Client: My target has a loop with a tyrosine set between two prolines. The protein is 8-oxo-dGTP diphosphatase from Nocardia, and the binder is a nanobody.

Target sequence: MAREGTQILMINAHDEVLMYLRDDFPHIPYPNMWAIPGGMLEAGETPHDCVIREIKEEMDIALDPNRVVHAMTHERDFGIEHSYATRIELDIEAITLTEGQRLKWFTRDEAAATRLAYADNQVIEEFFEESRHLAELGEA

Starting nanobody: EVQLVESGGGLVQPGRSLTLSCAASGFTVSEFYMGWYRQAPGKQRELVAAIQDGLTNYADSVKGRFTISRDNAKNSIYLQMNSLRPEDTALYYCAATDEFEGKSYWGQGTQVTVSS

This is the structural model for those sequences.
């Protein structure tokens, strides 16, 4: 069975991307590094349903399914990674994470200057390089 | 059964090089987050280098001196350690993390001693 994961670029009105800081445990992948929120598919789950479920579980945020737009799919060594995007405004100080240390809004330039977990630098840059991605999201 | 077997440790003089090997069985190294960790006496285990999806990550103390690599045909990872220093002395572990299952596997370790 192919392994499949999802992640979501949550983008505010200032075109900043929501990142989370991974826990600083030495035995986990990418400890203490910023990453795009997401998770792995469960059996019988679509990628769209998966990303919505993961954000609800991790952040207690109910994304509007009609505003969650597929952006990219990549073949990774571990399997397939589906990247989604949505335009959203969040009070990140009011969010309680179930995993990770904290949340932060990154500009495109901040992300480019930060060594992010996984392939997240590539994903963010590819997203912003094509104007259609932001156009498909509309206004928050 | 998942197994990780490290080899290549030994006693070397400062400034010299050493290559560690980790042979994996029971899983495919390309599907996992693979890493080298080390633990010096009296210290906590720390990440040295990791590789996943062709992307690498290094501890600041080893950047520019150590290189992690993966050989999918041999189902193995390697750590090329150049310009070794006494502070690199430690027991070096190979580890594999399956993020899909949230489970980690560890080898037995191979000792690296850097001394005059």
């Amino acid at each position: 069975m192919a392994r499949e994961g999802t992640q979501i670029l949550m983008i505010n009105a200032h075109d900043e991307v929501l990142m989370y800081l991974r826990d600083d445990f030495p035995h986990i992948p990418y400890p203490n590094m910023w990453a795009i929120p997401g998770g792995m598919l469960e059996a019988g789950e679509t990628p769209h349903d998966c990303v919505i479920r993961e954000i609800k579980e991790e952040m207690d945020i109910a994304l509007d399914p009609n505003r969650v737009v597929h952006a990219m799919t990549h073949e990774r060594d571990f399997g397939i990674e589906h990247s989604y995007a949505t335009r959203i405004e969040l009070d990140i100080e009011a969010i309680t994470l179930t995993e990770g240390q904290r949340l932060k809004w990154f500009t495109r330039d901040e992300a480019a200057a930060t060594r992010l977990a996984y392939a997240d630098n590539q994903v963010i840059e590819e997203f912003f390089e094509e104007s259609r991605h932001l156009a498909e999201l509309g206004e928050a | 059964e998942v197994q990780l077997v490290e080899s290549g440790g030994g006693l070397v003089q400062p400034g010299r090089s050493l290559t560690l090997s980790c042979a994996a069985s029971g899983f495919t190294v390309s599907e996992f987050y693979m890493g080298w960790y080390r633990q010096a006496p009296g210290k906590q285990r720390e990440l040295v280098a990791a590789i996943q999806d062709g992307l690498t990550n290094y501890a600041d103390s080893v950047k520019g001196r150590f290189t992690i690599s993966r050989d999918n045909a041999k189902n193995s990872i390697y750590l090329q350690m150049n310009s070794l220093r006494p502070e690199d002395t430690a027991l070096y572990y190979c580890a594999a993390t399956d993020e899909f299952e949230g489970k980690s596997y560890w080898g037995q370790g191979t000792q690296v001693t850097v001394s005059s």

How do the two meet?

Consultant: That tyrosine is the target's Y30, numbering each chain sequentially rather than by an antibody scheme. The nanobody's Y33 and Q52 both lie against it. Elsewhere, CDR2 meets the target's R76, D77, Y118 and A119, while CDR3 reaches R3, P29, M40 and Y118. Every structure and binding verdict here comes from computation, not experiment.

Client: The opening round swaps F100→I in CDR3, where the phenylalanine rests against the target's R3 and M40. What happens?

Consultant: It ranks worse than the start, and the model cannot place the nanobody with confidence. Isoleucine is still hydrophobic, so the loss may come from shape: a flat ring offers arginine and methionine a broader face than a short, branched chain does. F100 stays.

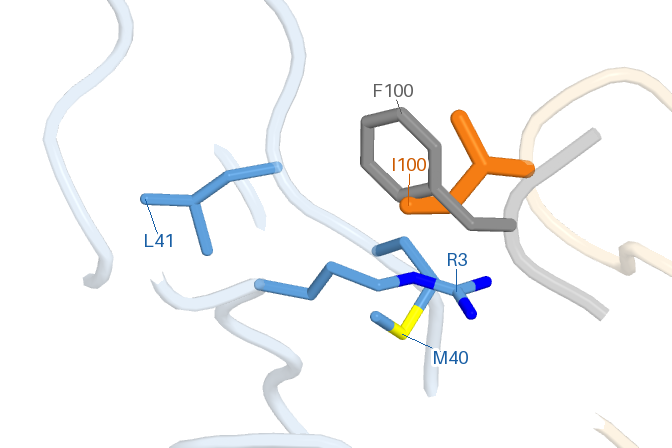
The F100→I swap beside target R3, M40 and L41, with the old side chain in gray, the new one in orange and the target's residues in blue. Only one of the repeated predictions is pictured each time, with dashes for its possible hydrogen bonds; the description keeps to bonds found in a majority of the models.

Client: What about Y33→L in CDR1? That tyrosine lies on the target's P29 and Y30 and hydrogen-bonds to the Y30 backbone.

Consultant: The swap is predicted to impair binding, and no reliable pose emerges. Aromatic rings stack well on proline, and leucine has neither a ring nor a hydroxyl for the hydrogen bond. Either loss could be responsible.

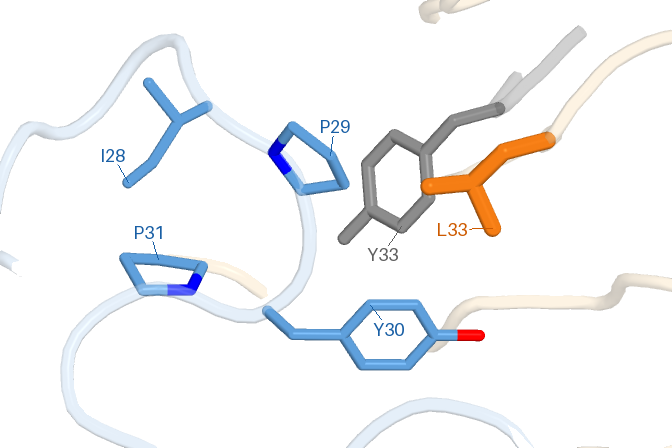
The Y33→L swap with target I28, P29, Y30 and P31.

Client: In CDR2, L55 sits against the target's Y118 and A119. How does L55→S fare?

Consultant: It is inferior by the score, so the start remains the best design so far. The placement is uncertain, but a small, polar serine probably cannot cover the nonpolar patch that leucine reaches.

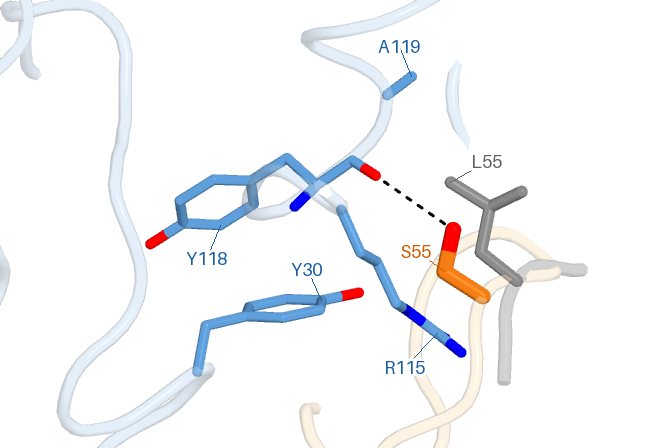
The L55→S swap with target Y30, R115, Y118 and A119.

Client: Back at the nanobody's Y33, with its hold on the target's P29 and Y30, what does Y33→D do?

Consultant: That variant is less likely to bind, by the model, and has no dependable pose. Aspartate removes the ring and would bring a charge to a largely nonpolar stretch of loop. Since neither it nor leucine substitutes, the tyrosine's combination of ring and hydroxyl seems to matter, and Y33 is kept.

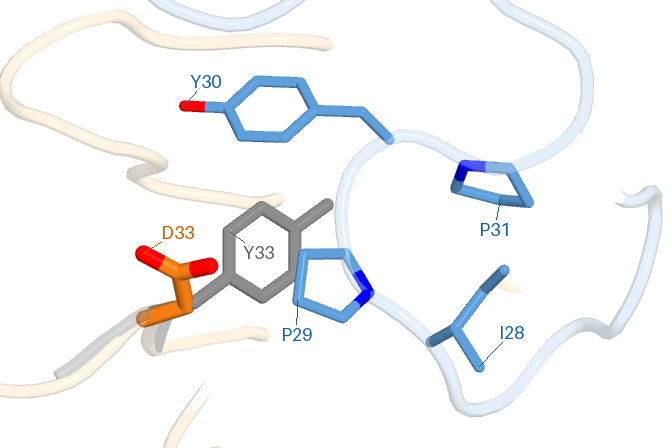
The Y33→D variant laid onto the earlier design's pose, with target I28, P29, Y30 and P31.

Client: E31 in CDR1 only grazes the target's R3, D77 and F78. What comes of E31→M?

Consultant: It ranks better and becomes the best design so far. The methionine settles against the target's R3. Glutamate might look like the natural partner for arginine, but it forms no salt bridge here. A flexible, neutral chain can lie along arginine's hydrocarbon stem, and removing a negative charge near the target's D77 may also help.

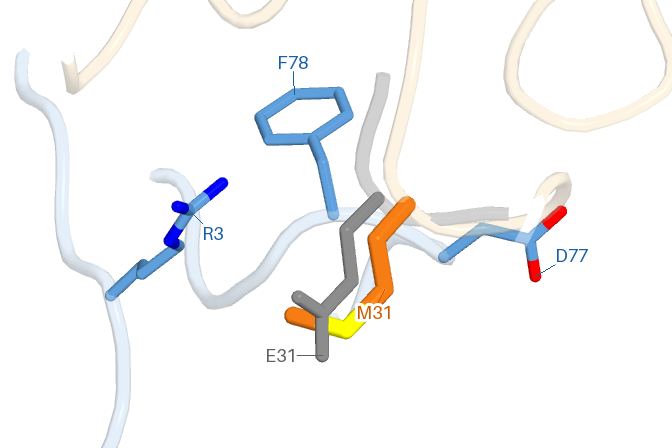
The E31→M swap with target R3, D77 and F78.

Client: With M31 carried forward, this round makes D98→W in CDR3. The aspartate forms a salt bridge with the target's R3.

Consultant: The variant is predicted to bind far more weakly, and the model finds no convincing arrangement for it. Tryptophan cannot replace the charge pairing, and its bulk may be hard to accommodate as well. D98 stays.

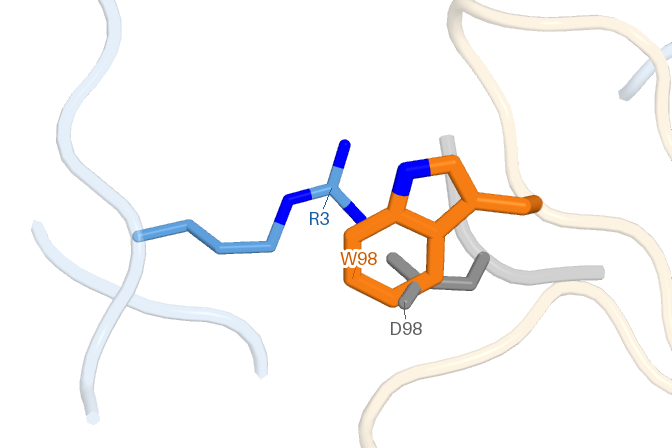
The D98→W swap with target R3.

Client: And S30→H in CDR1, where the serine just brushes the target's D77 and F78?

Consultant: The ranking is essentially unchanged, so serine is retained. Histidine does lean on the target's D77, but an added contact need not be a net gain. Perhaps it only repays the cost of displacing water from that aspartate.

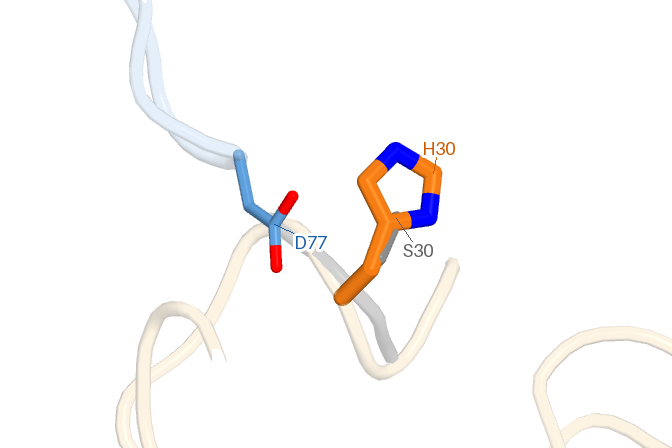
The S30→H swap with target D77.

Client: The nanobody's M31 now rests on the target's R3. How does M31→S compare?

Consultant: It ranks far worse, with no trustworthy pose, and methionine stays. Serine is neutral too, so simply being rid of glutamate's charge seems insufficient. Taken together, the variants suggest that this position benefits from a long, nonpolar side chain.

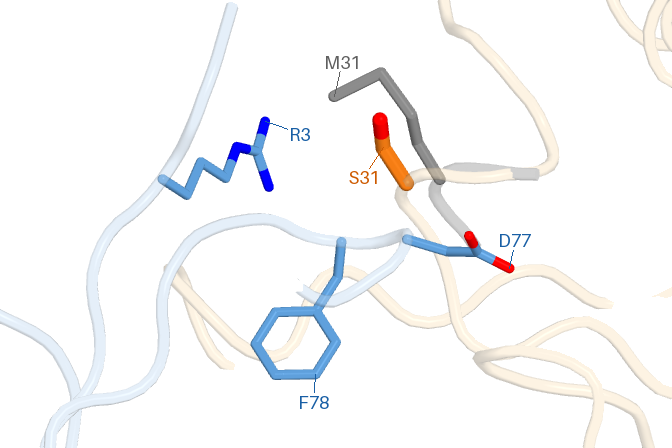
The M31→S swap with target R3, D77 and F78.

Client: N57 in CDR2 makes only glancing contact with the target's M33 and R115. What is the verdict on N57→H?

Consultant: This swap is predicted to improve binding, and it joins M31 in the best design so far. Histidine fits against the target's Y30 and M33, and the nanobody's framework residue L47 gains contact with the target's P31. The ring probably fills space that asparagine leaves open.

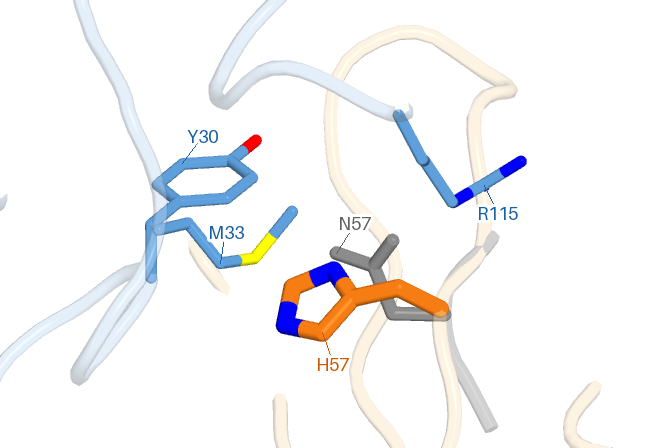
The N57→H swap with target Y30, M33 and R115.

Client: In that design, the nanobody's L55 lies against the target's A119. What does L55→Y give?

Consultant: A variant that is inferior by the score, so leucine remains. Tyrosine keeps the A119 contact and adds a hydrogen bond to the target's Q122, which means the contacts alone don't explain the result. A larger, rigid ring may simply fit less comfortably.

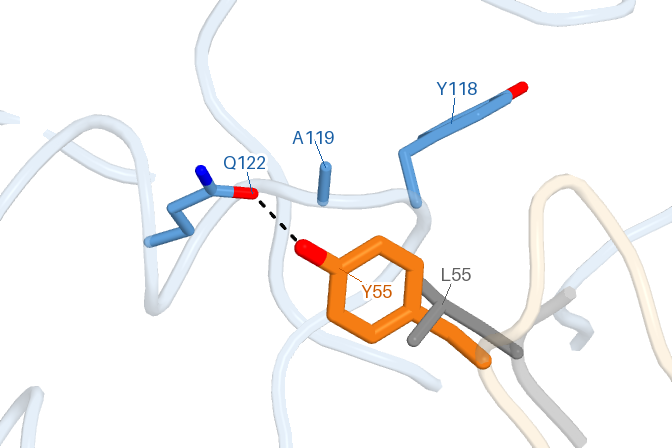
The L55→Y swap with target Y118, A119 and Q122.

Client: Q52 in CDR2 hydrogen-bonds to the target's Y30 and nestles against both Y30 and F78. How about Q52→I?

Consultant: By the model, it is far less likely to bind, and its position on the target is unresolved. Isoleucine's side chain cannot make the hydrogen bond, and being shorter and branched near the backbone, it may fit poorly against those rings. The swap is dropped.

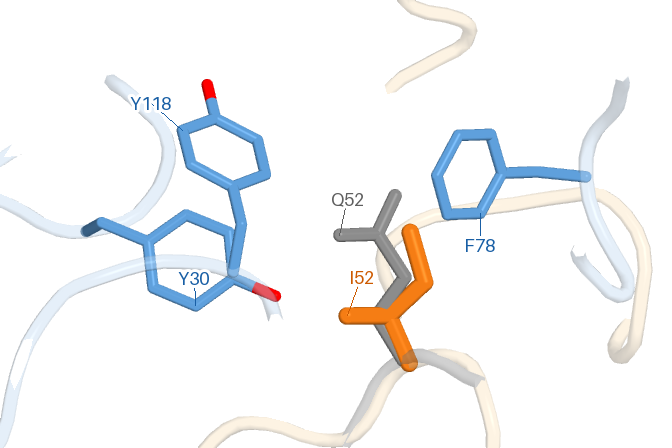
The Q52→I variant laid onto the earlier design's pose, with target Y30, F78 and Y118.

Client: In CDR3, S104 scarcely reaches the target's H27. What happens with S104→R?

Consultant: Predicted binding is much weaker, and serine stays. There is no credible pose to inspect, and losing so faint a contact hardly accounts for the drop. One possibility is that a long, charged arginine crowds the target's loop or disturbs the shape of CDR3.

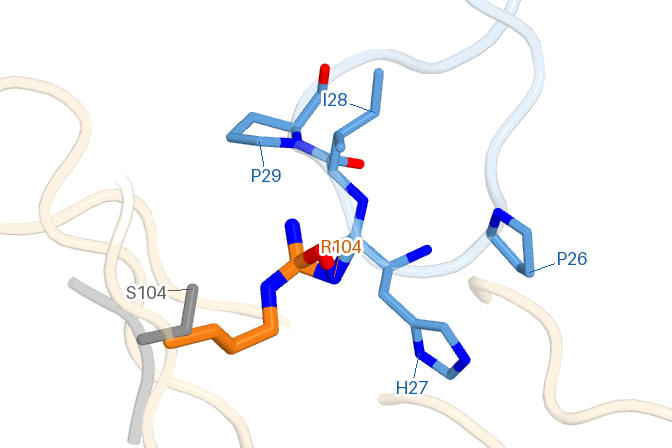
The S104→R swap with target P26, H27, I28 and P29.

Client: This round returns to the nanobody's Q52, hydrogen-bonded to the target's Y30 and touching F78. How does Q52→M do?

Consultant: It ranks worse, so glutamine is kept. Methionine preserves the packing against Y30 and F78 but lacks the hydrogen bond. Read alongside the larger drop with isoleucine, this suggests that both glutamine's reach and its polar tip contribute.

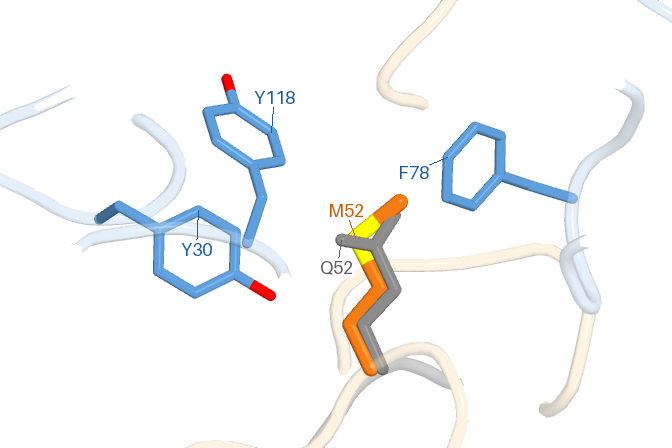
The Q52→M swap with target Y30, F78 and Y118.

Client: What about L55→V, at the CDR2 leucine that contacts the target's A119?

Consultant: It is predicted to impair binding severely and is not carried forward. Valine only skims the target's Y118 and loses A119, although the nanobody's S30 gains contact with the target's D77. With serine, tyrosine and valine all falling short, this spot appears to need leucine's particular length and shape.

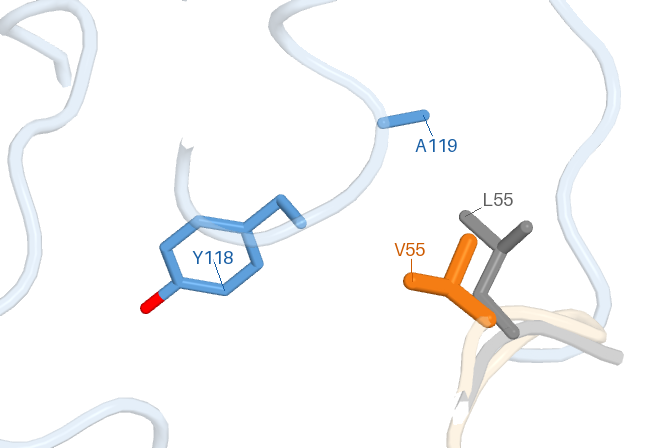
The L55→V swap with target Y118 and A119.

Client: H57 in CDR2 lies against the target's Y30 and M33. Where does H57→I land?

Consultant: It ranks far better and becomes the best design so far. Isoleucine touches the same target residues, while the nanobody's S30 now meets the target's D77 and its L55 regains the target's Y118. A fully nonpolar side chain probably suits the tyrosine and methionine surface better than asparagine or histidine does, and it may let the whole nanobody seat more snugly.

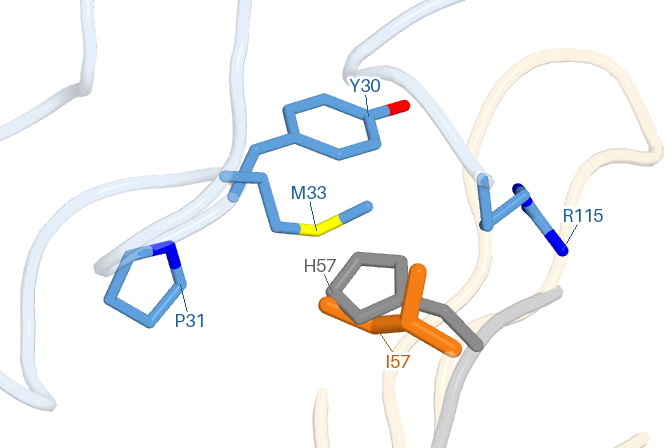
The H57→I swap with target Y30, P31, M33 and R115.

Client: Which design is best overall?

Consultant: The one carrying E31→M and N57→I relative to the start. It ranks far better than the starting nanobody, and its interface is predicted with confidence.

Its sequence: EVQLVESGGGLVQPGRSLTLSCAASGFTVSMFYMGWYRQAPGKQRELVAAIQDGLTIYADSVKGRFTISRDNAKNSIYLQMNSLRPEDTALYYCAATDEFEGKSYWGQGTQVTVSS

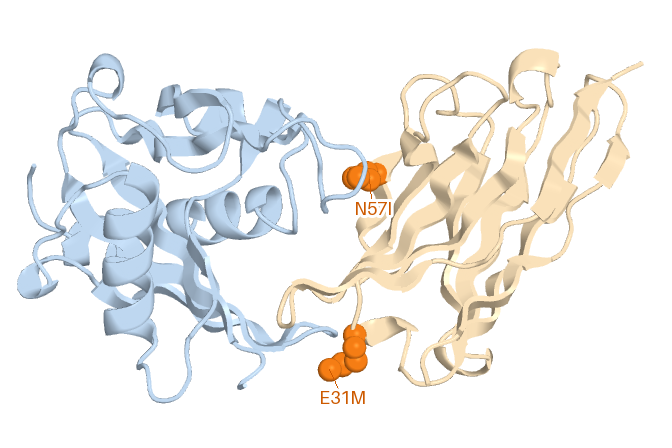
The whole final complex, with the target in pale blue, the nanobody in pale orange and the changed side chains, M31 and I57, as orange spheres.

Client: So what does this target want from a binder?

Consultant: The predictions favor surrounding the target's Y30 loop with a tyrosine at nanobody position 33, a hydrogen-bonding glutamine at 52 and a nonpolar isoleucine at 57. Around the target's R3, they favor an acidic residue at 98, an aromatic ring at 100 and a long, nonpolar chain at 31. For the target's Y118 and A119, leucine at 55 is the best of those tried. The nanobody's D53 and R70 also form modelled salt bridges with the target's R76 and D77 respectively, though no swap tests them.

The predictions argue against giving up the rings at 33 and 100, the hydrogen bond at 52 or the salt bridge at 98. They also disfavor a small side chain at 31, a smaller or bulkier one at 55, and arginine at 104, however lightly the serine there touches the target.